# Substitutions in a minibinder against an Acinetobacter transcriptional regulator

A leucine near the end of a target helix was the landmark of this binding site: the starting binder both leaned against it and hydrogen-bonded to its backbone. The target was a winged helix-turn-helix transcriptional regulator from Acinetobacter, and the binder was a 91-residue miniprotein.

Target sequence: MELSLYKLNLGSYIGSKQGHQAFSEFTDQVDAAKKISVFNISFKDIEQIDACFAIAGIVALCRLYKGEKHFYLSDIQNRDILTNLSCVATVYDLPLLILHDNQNTEWIGKALTPNNAELLTYIYSKPKVTTAIIAKKFELSVPNASIKLKKLYDQGYLVATKQDAVSGGHEYIYQPILSFSAAIA

Starting binder sequence: MSGSSPETQKLIRRLARSVGRQAGGDPDDPELQRAFAAAMARVRAEMVAEYGPDVSISDVARQASDEVLARVEATGQKPDSNERIIEIARQ

The binder's first helix ran past that leucine, Leu64, and met the target's Phe23, Asp28, Asp31 and Glu68, while its third helix reached target His20 and Arg63. All structures and binding outcomes here were computed, not measured.

## Candidate 1: R21E

R21E came out far behind the starting design in the prediction and was dropped. Binder Arg21, on the first helix, had formed a salt bridge with target Glu68 and a hydrogen bond to the Leu64 backbone. The variant could not be placed reliably, but repulsion between the two glutamates was a likely cause.

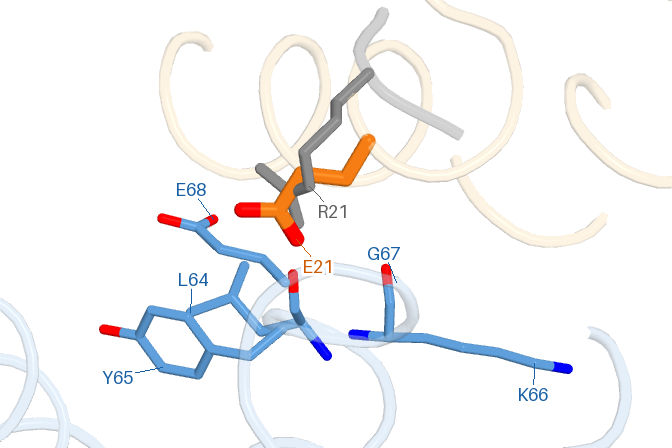
R21E laid onto the earlier design's pose, with the old side chain gray, the new one orange and target Leu64 through Glu68 blue. Here and below, any dashes link polar atoms that lie close in one sampled model; only those that persist from model to model count as bonds in the text.

## Candidate 2: S58Y

Predicted affinity was much higher with S58Y, which became the best design so far. On the binder's third helix, Ser58 had hydrogen-bonded to target His20. Tyrosine instead rested against both His20 and Phe23, probably burying ring surfaces that serine was too small to cover.

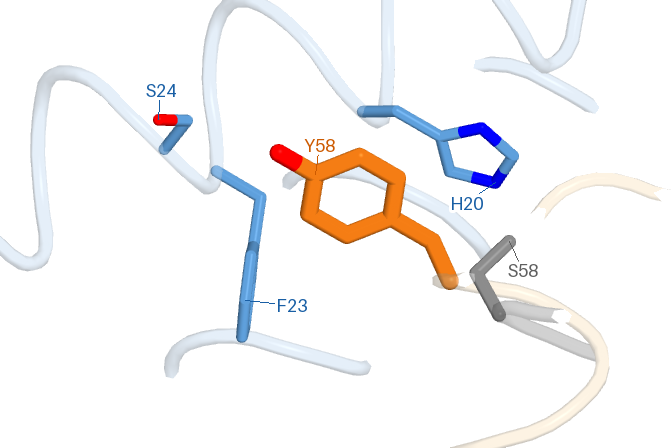
S58Y beside target His20, Phe23 and Ser24.

## Candidate 3: R21Y

R21Y lowered predicted affinity and was not kept. Tyrosine lay against target Gly67 and Glu68 and hydrogen-bonded to Tyr153 and the Gly67 backbone. That apparently did not repay the loss of arginine's Glu68 salt bridge and its bonds to the Leu64 and Lys66 backbone. Binder Leu11 also lost contact with target Phe23.

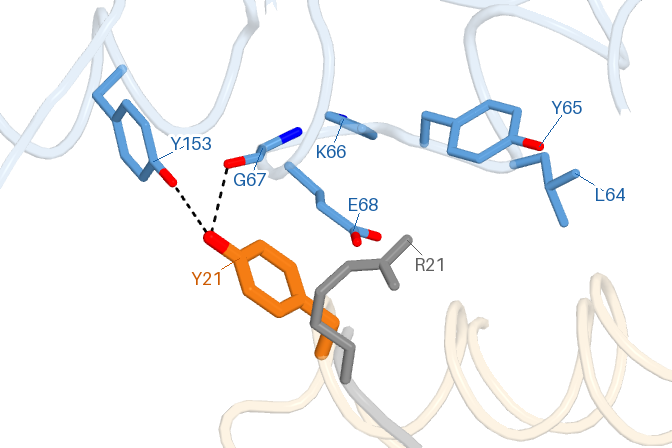
R21Y with target Leu64 through Glu68 and Tyr153.

## Candidate 4: Y58L

With Y58L, the prediction fell far behind the best design so far, and tyrosine stayed. No dependable binding arrangement emerged. Hydrophobicity alone seemed insufficient beside target His20 and Phe23, perhaps because leucine lacks a broad, flat ring.

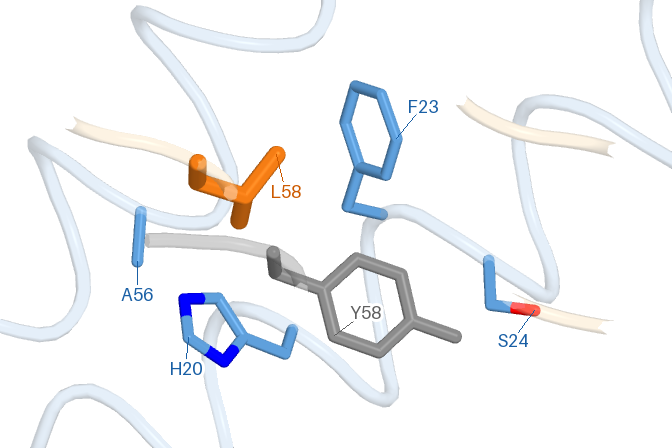
Y58L near target His20, Phe23, Ser24 and Ala56.

## Candidate 5: Q22L

Q22L came out behind in the prediction and was set aside. Gln22, on the binder's first helix, had touched target Lys66 and hydrogen-bonded to the Arg63 backbone. Leucine preserved only the Lys66 contact, suggesting that the bond mattered.

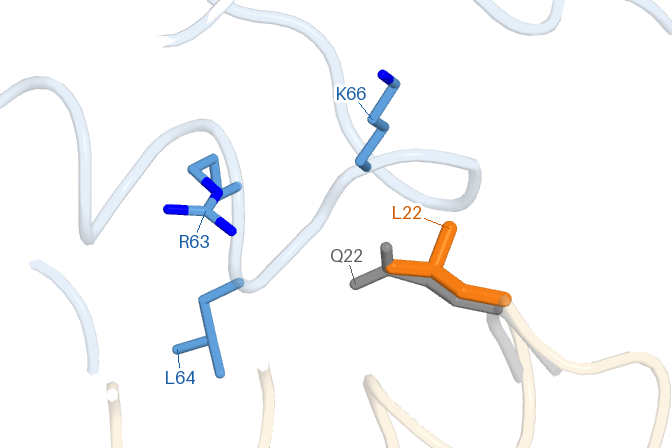
Q22L with target Arg63, Leu64 and Lys66.

## Candidate 6: Q22F

Predicted affinity was much lower with Q22F, so glutamine remained. Phenylalanine gave up both of glutamine's contacts and found no lasting replacement. Binder Leu15 also parted from target Leu64, and binder Arg21 lost its bond to the target's Lys66 backbone, as though the bulky ring had unsettled its neighbours.

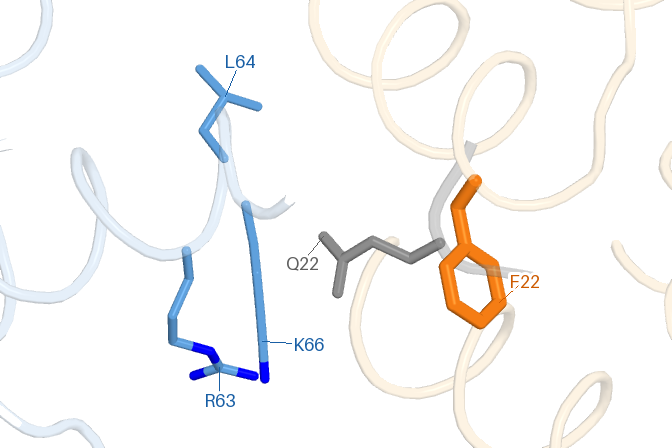
Q22F beside target Arg63, Leu64 and Lys66.

## Candidate 7: D80L

D80L came out ahead in the prediction and joined S58Y in the best design so far. Neither aspartate nor leucine at this binder loop position touched the target consistently. Binder Tyr58 gained a contact with target Ser24, so the effect may have been indirect, but the contacts did not show how.

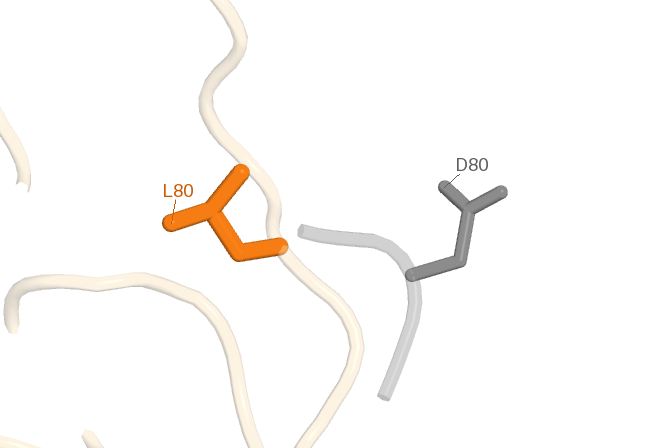
D80L, with no target residue close enough to be drawn.

## Candidate 8: R14Q

The R14Q substitution gave lower predicted affinity and was discarded. On the binder's first helix, Arg14 had formed salt bridges with target Asp28 and Asp31. Glutamine still touched Thr27 and Leu64 and hydrogen-bonded to Thr27 and Asp31, but a neutral amide probably suited this acidic patch less well. Binder Lys10 gained hydrogen bonds, while binder Ser56 and Asp59 lost theirs to target His20.

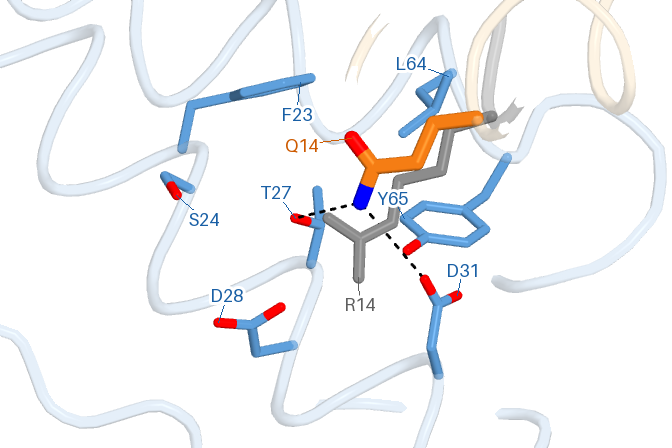
R14Q among target residues including Thr27, Asp28, Asp31 and Leu64.

## Candidate 9: S18R

S18R finished far behind in the prediction and was rejected. Ser18, on the binder's first helix, had sat against target Leu64 and hydrogen-bonded to its backbone. Arginine may have been too large for so close an approach, although the variant's placement was too uncertain to confirm that.

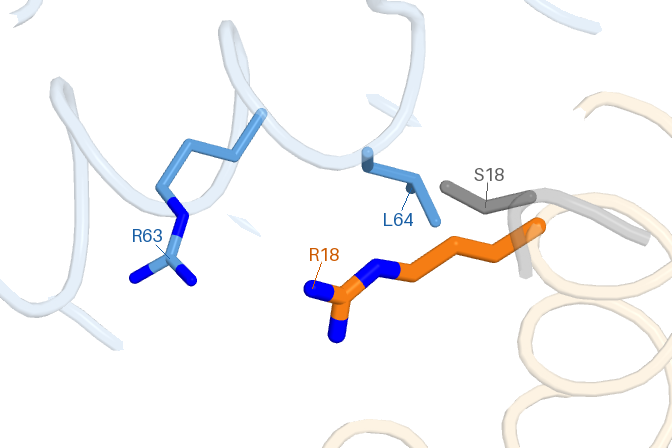
S18R next to target Arg63 and Leu64.

## Candidate 10: Q22Y

Q22Y sharply lowered predicted affinity and was not carried forward. Like phenylalanine, tyrosine lost the target's Arg63 backbone bond and Lys66 contact without settling elsewhere. Its hydroxyl can donate a hydrogen bond, but presumably not from the place glutamine's amide occupied.

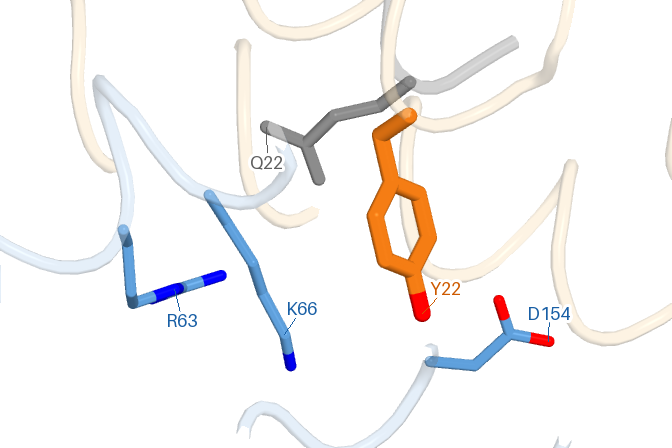
Q22Y with target Arg63, Lys66 and Asp154.

## Candidate 11: Q22E

The prediction put Q22E behind, and glutamine was again retained. Despite its similar shape, glutamate held neither target Arg63 nor Lys66. A charged carboxylate cannot donate a hydrogen bond to a backbone carbonyl, and the lack of a well-placed donor could explain every loss at this position.

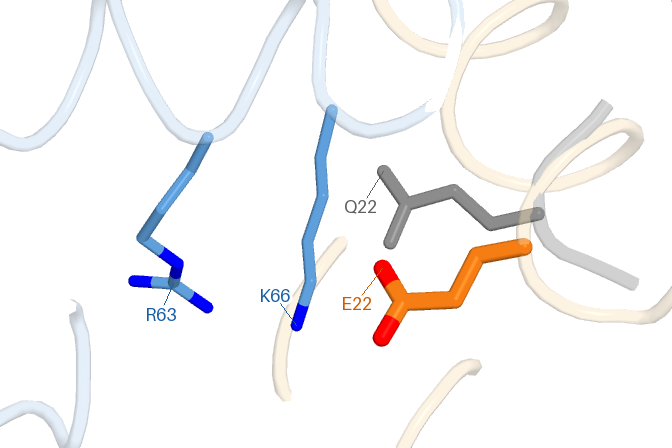
Q22E near target Arg63 and Lys66.

## Candidate 12: L11Q

L11Q left predicted affinity about the same and was not adopted. Leu11, on the binder's first helix, had rested on target Phe23, which glutamine only grazed. Binder Leu15 also lost contact with target Leu64. Neither leucine contact appeared to contribute much.

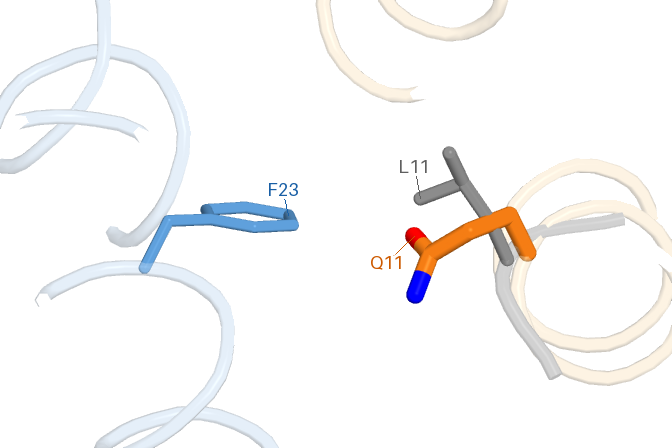
L11Q beside target Phe23.

## Candidate 13: S56T

Predicted affinity was lower with S56T, so serine stayed. From a binder loop, Ser56 had hydrogen-bonded to target His20, whereas threonine merely pressed against it. Binder Asp59 lost its His20 bond too, and binder Tyr58 left target Ser24. The extra methyl group may have disturbed a closely fitted polar cluster.

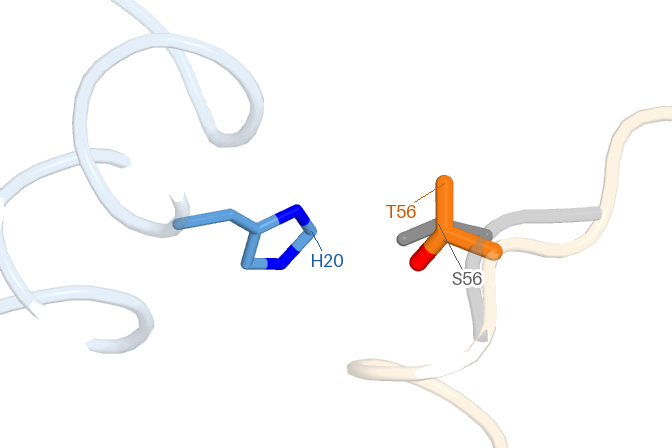
S56T next to target His20.

## Candidate 14: R13M

R13M came out roughly level in the prediction, leaving the best design so far unchanged. Methionine made no persistent target contact at this first-helix position, where binder Arg13 had formed a salt bridge with target Asp31. That bridge seemed dispensable, possibly because binder Arg14 also paired with Asp31.

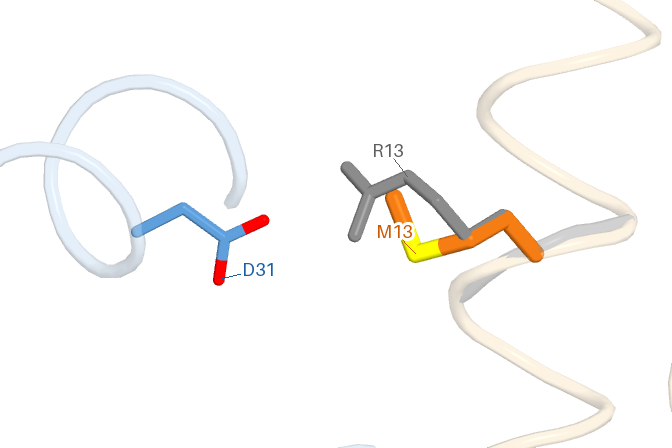
R13M with target Asp31.

## Candidate 15: L15Y

L15Y raised predicted affinity and was added to the best design so far. On the binder's first helix, Leu15 had touched only target Leu64. Tyrosine kept that contact and also reached Phe23, probably covering the hydrophobic surface between them more fully.

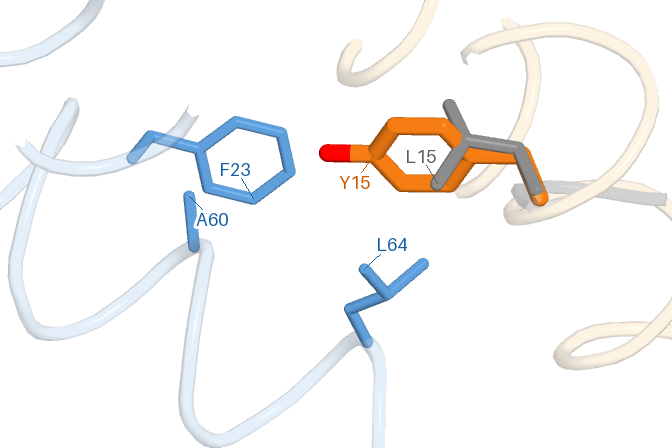
L15Y with target Phe23, Ala60 and Leu64.

## Candidate 16: R21Y, with Tyr15 present

R21Y came out far behind in the prediction this time, and arginine was kept. Tyrosine again met target Gly67 and Glu68, sacrificing the salt bridge, the Leu64 and Lys66 backbone bonds and now a Tyr65 contact. The binder also shifted on the target. The larger penalty suggested that a substitution's cost depended on the surrounding design.

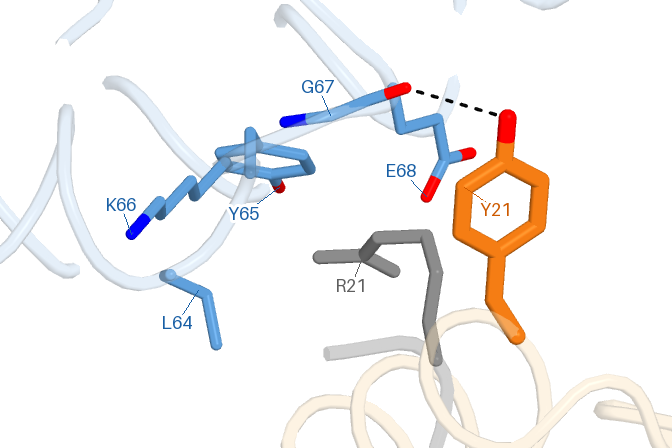
R21Y beside target Leu64 through Glu68.

## The resulting design: L15Y+S58Y+D80L

The best design overall carried L15Y+S58Y+D80L. Its interface was modelled with confidence, and its predicted affinity was much higher than that of the start.

Final binder sequence: MSGSSPETQKLIRRYARSVGRQAGGDPDDPELQRAFAAAMARVRAEMVAEYGPDVSIYDVARQASDEVLARVEATGQKPLSNERIIEIARQ

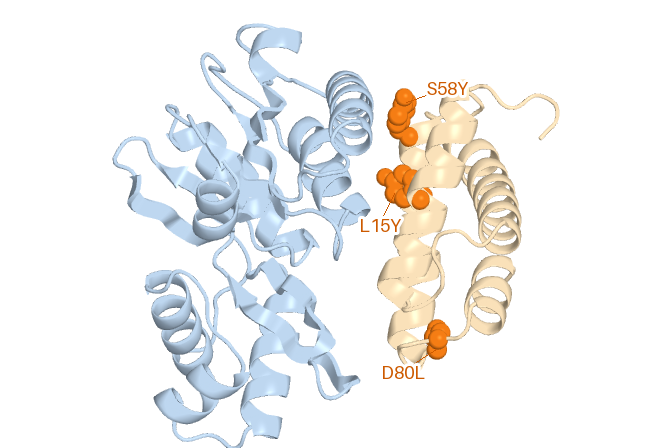
The whole final complex, with the target pale blue, the binder pale orange and the side chains changed by L15Y+S58Y+D80L as orange spheres.

## What this target wants from a binder

The predictions favored tyrosine at binder positions 58 and 15, covering target His20, Phe23 and Leu64. They also favored arginine at binder position 14, facing target Asp28 and Asp31, and at position 21, facing target Glu68 and the nearby backbone.

Close polar contacts appeared to need a precise fit: binder Ser18 and Gln22 against the target's Leu64 and Arg63 backbone, and binder Ser56 against target His20. Binder positions 11 and 13 each tolerated the substitution tried, while leucine was preferred at 80 for no clear structural reason.

The changes to avoid, according to the predictions, were removing the positive charge at binder position 14 or 21, enlarging either of those serines, replacing the amide at 22, especially with a ring, and trading the tyrosine at 58 for leucine.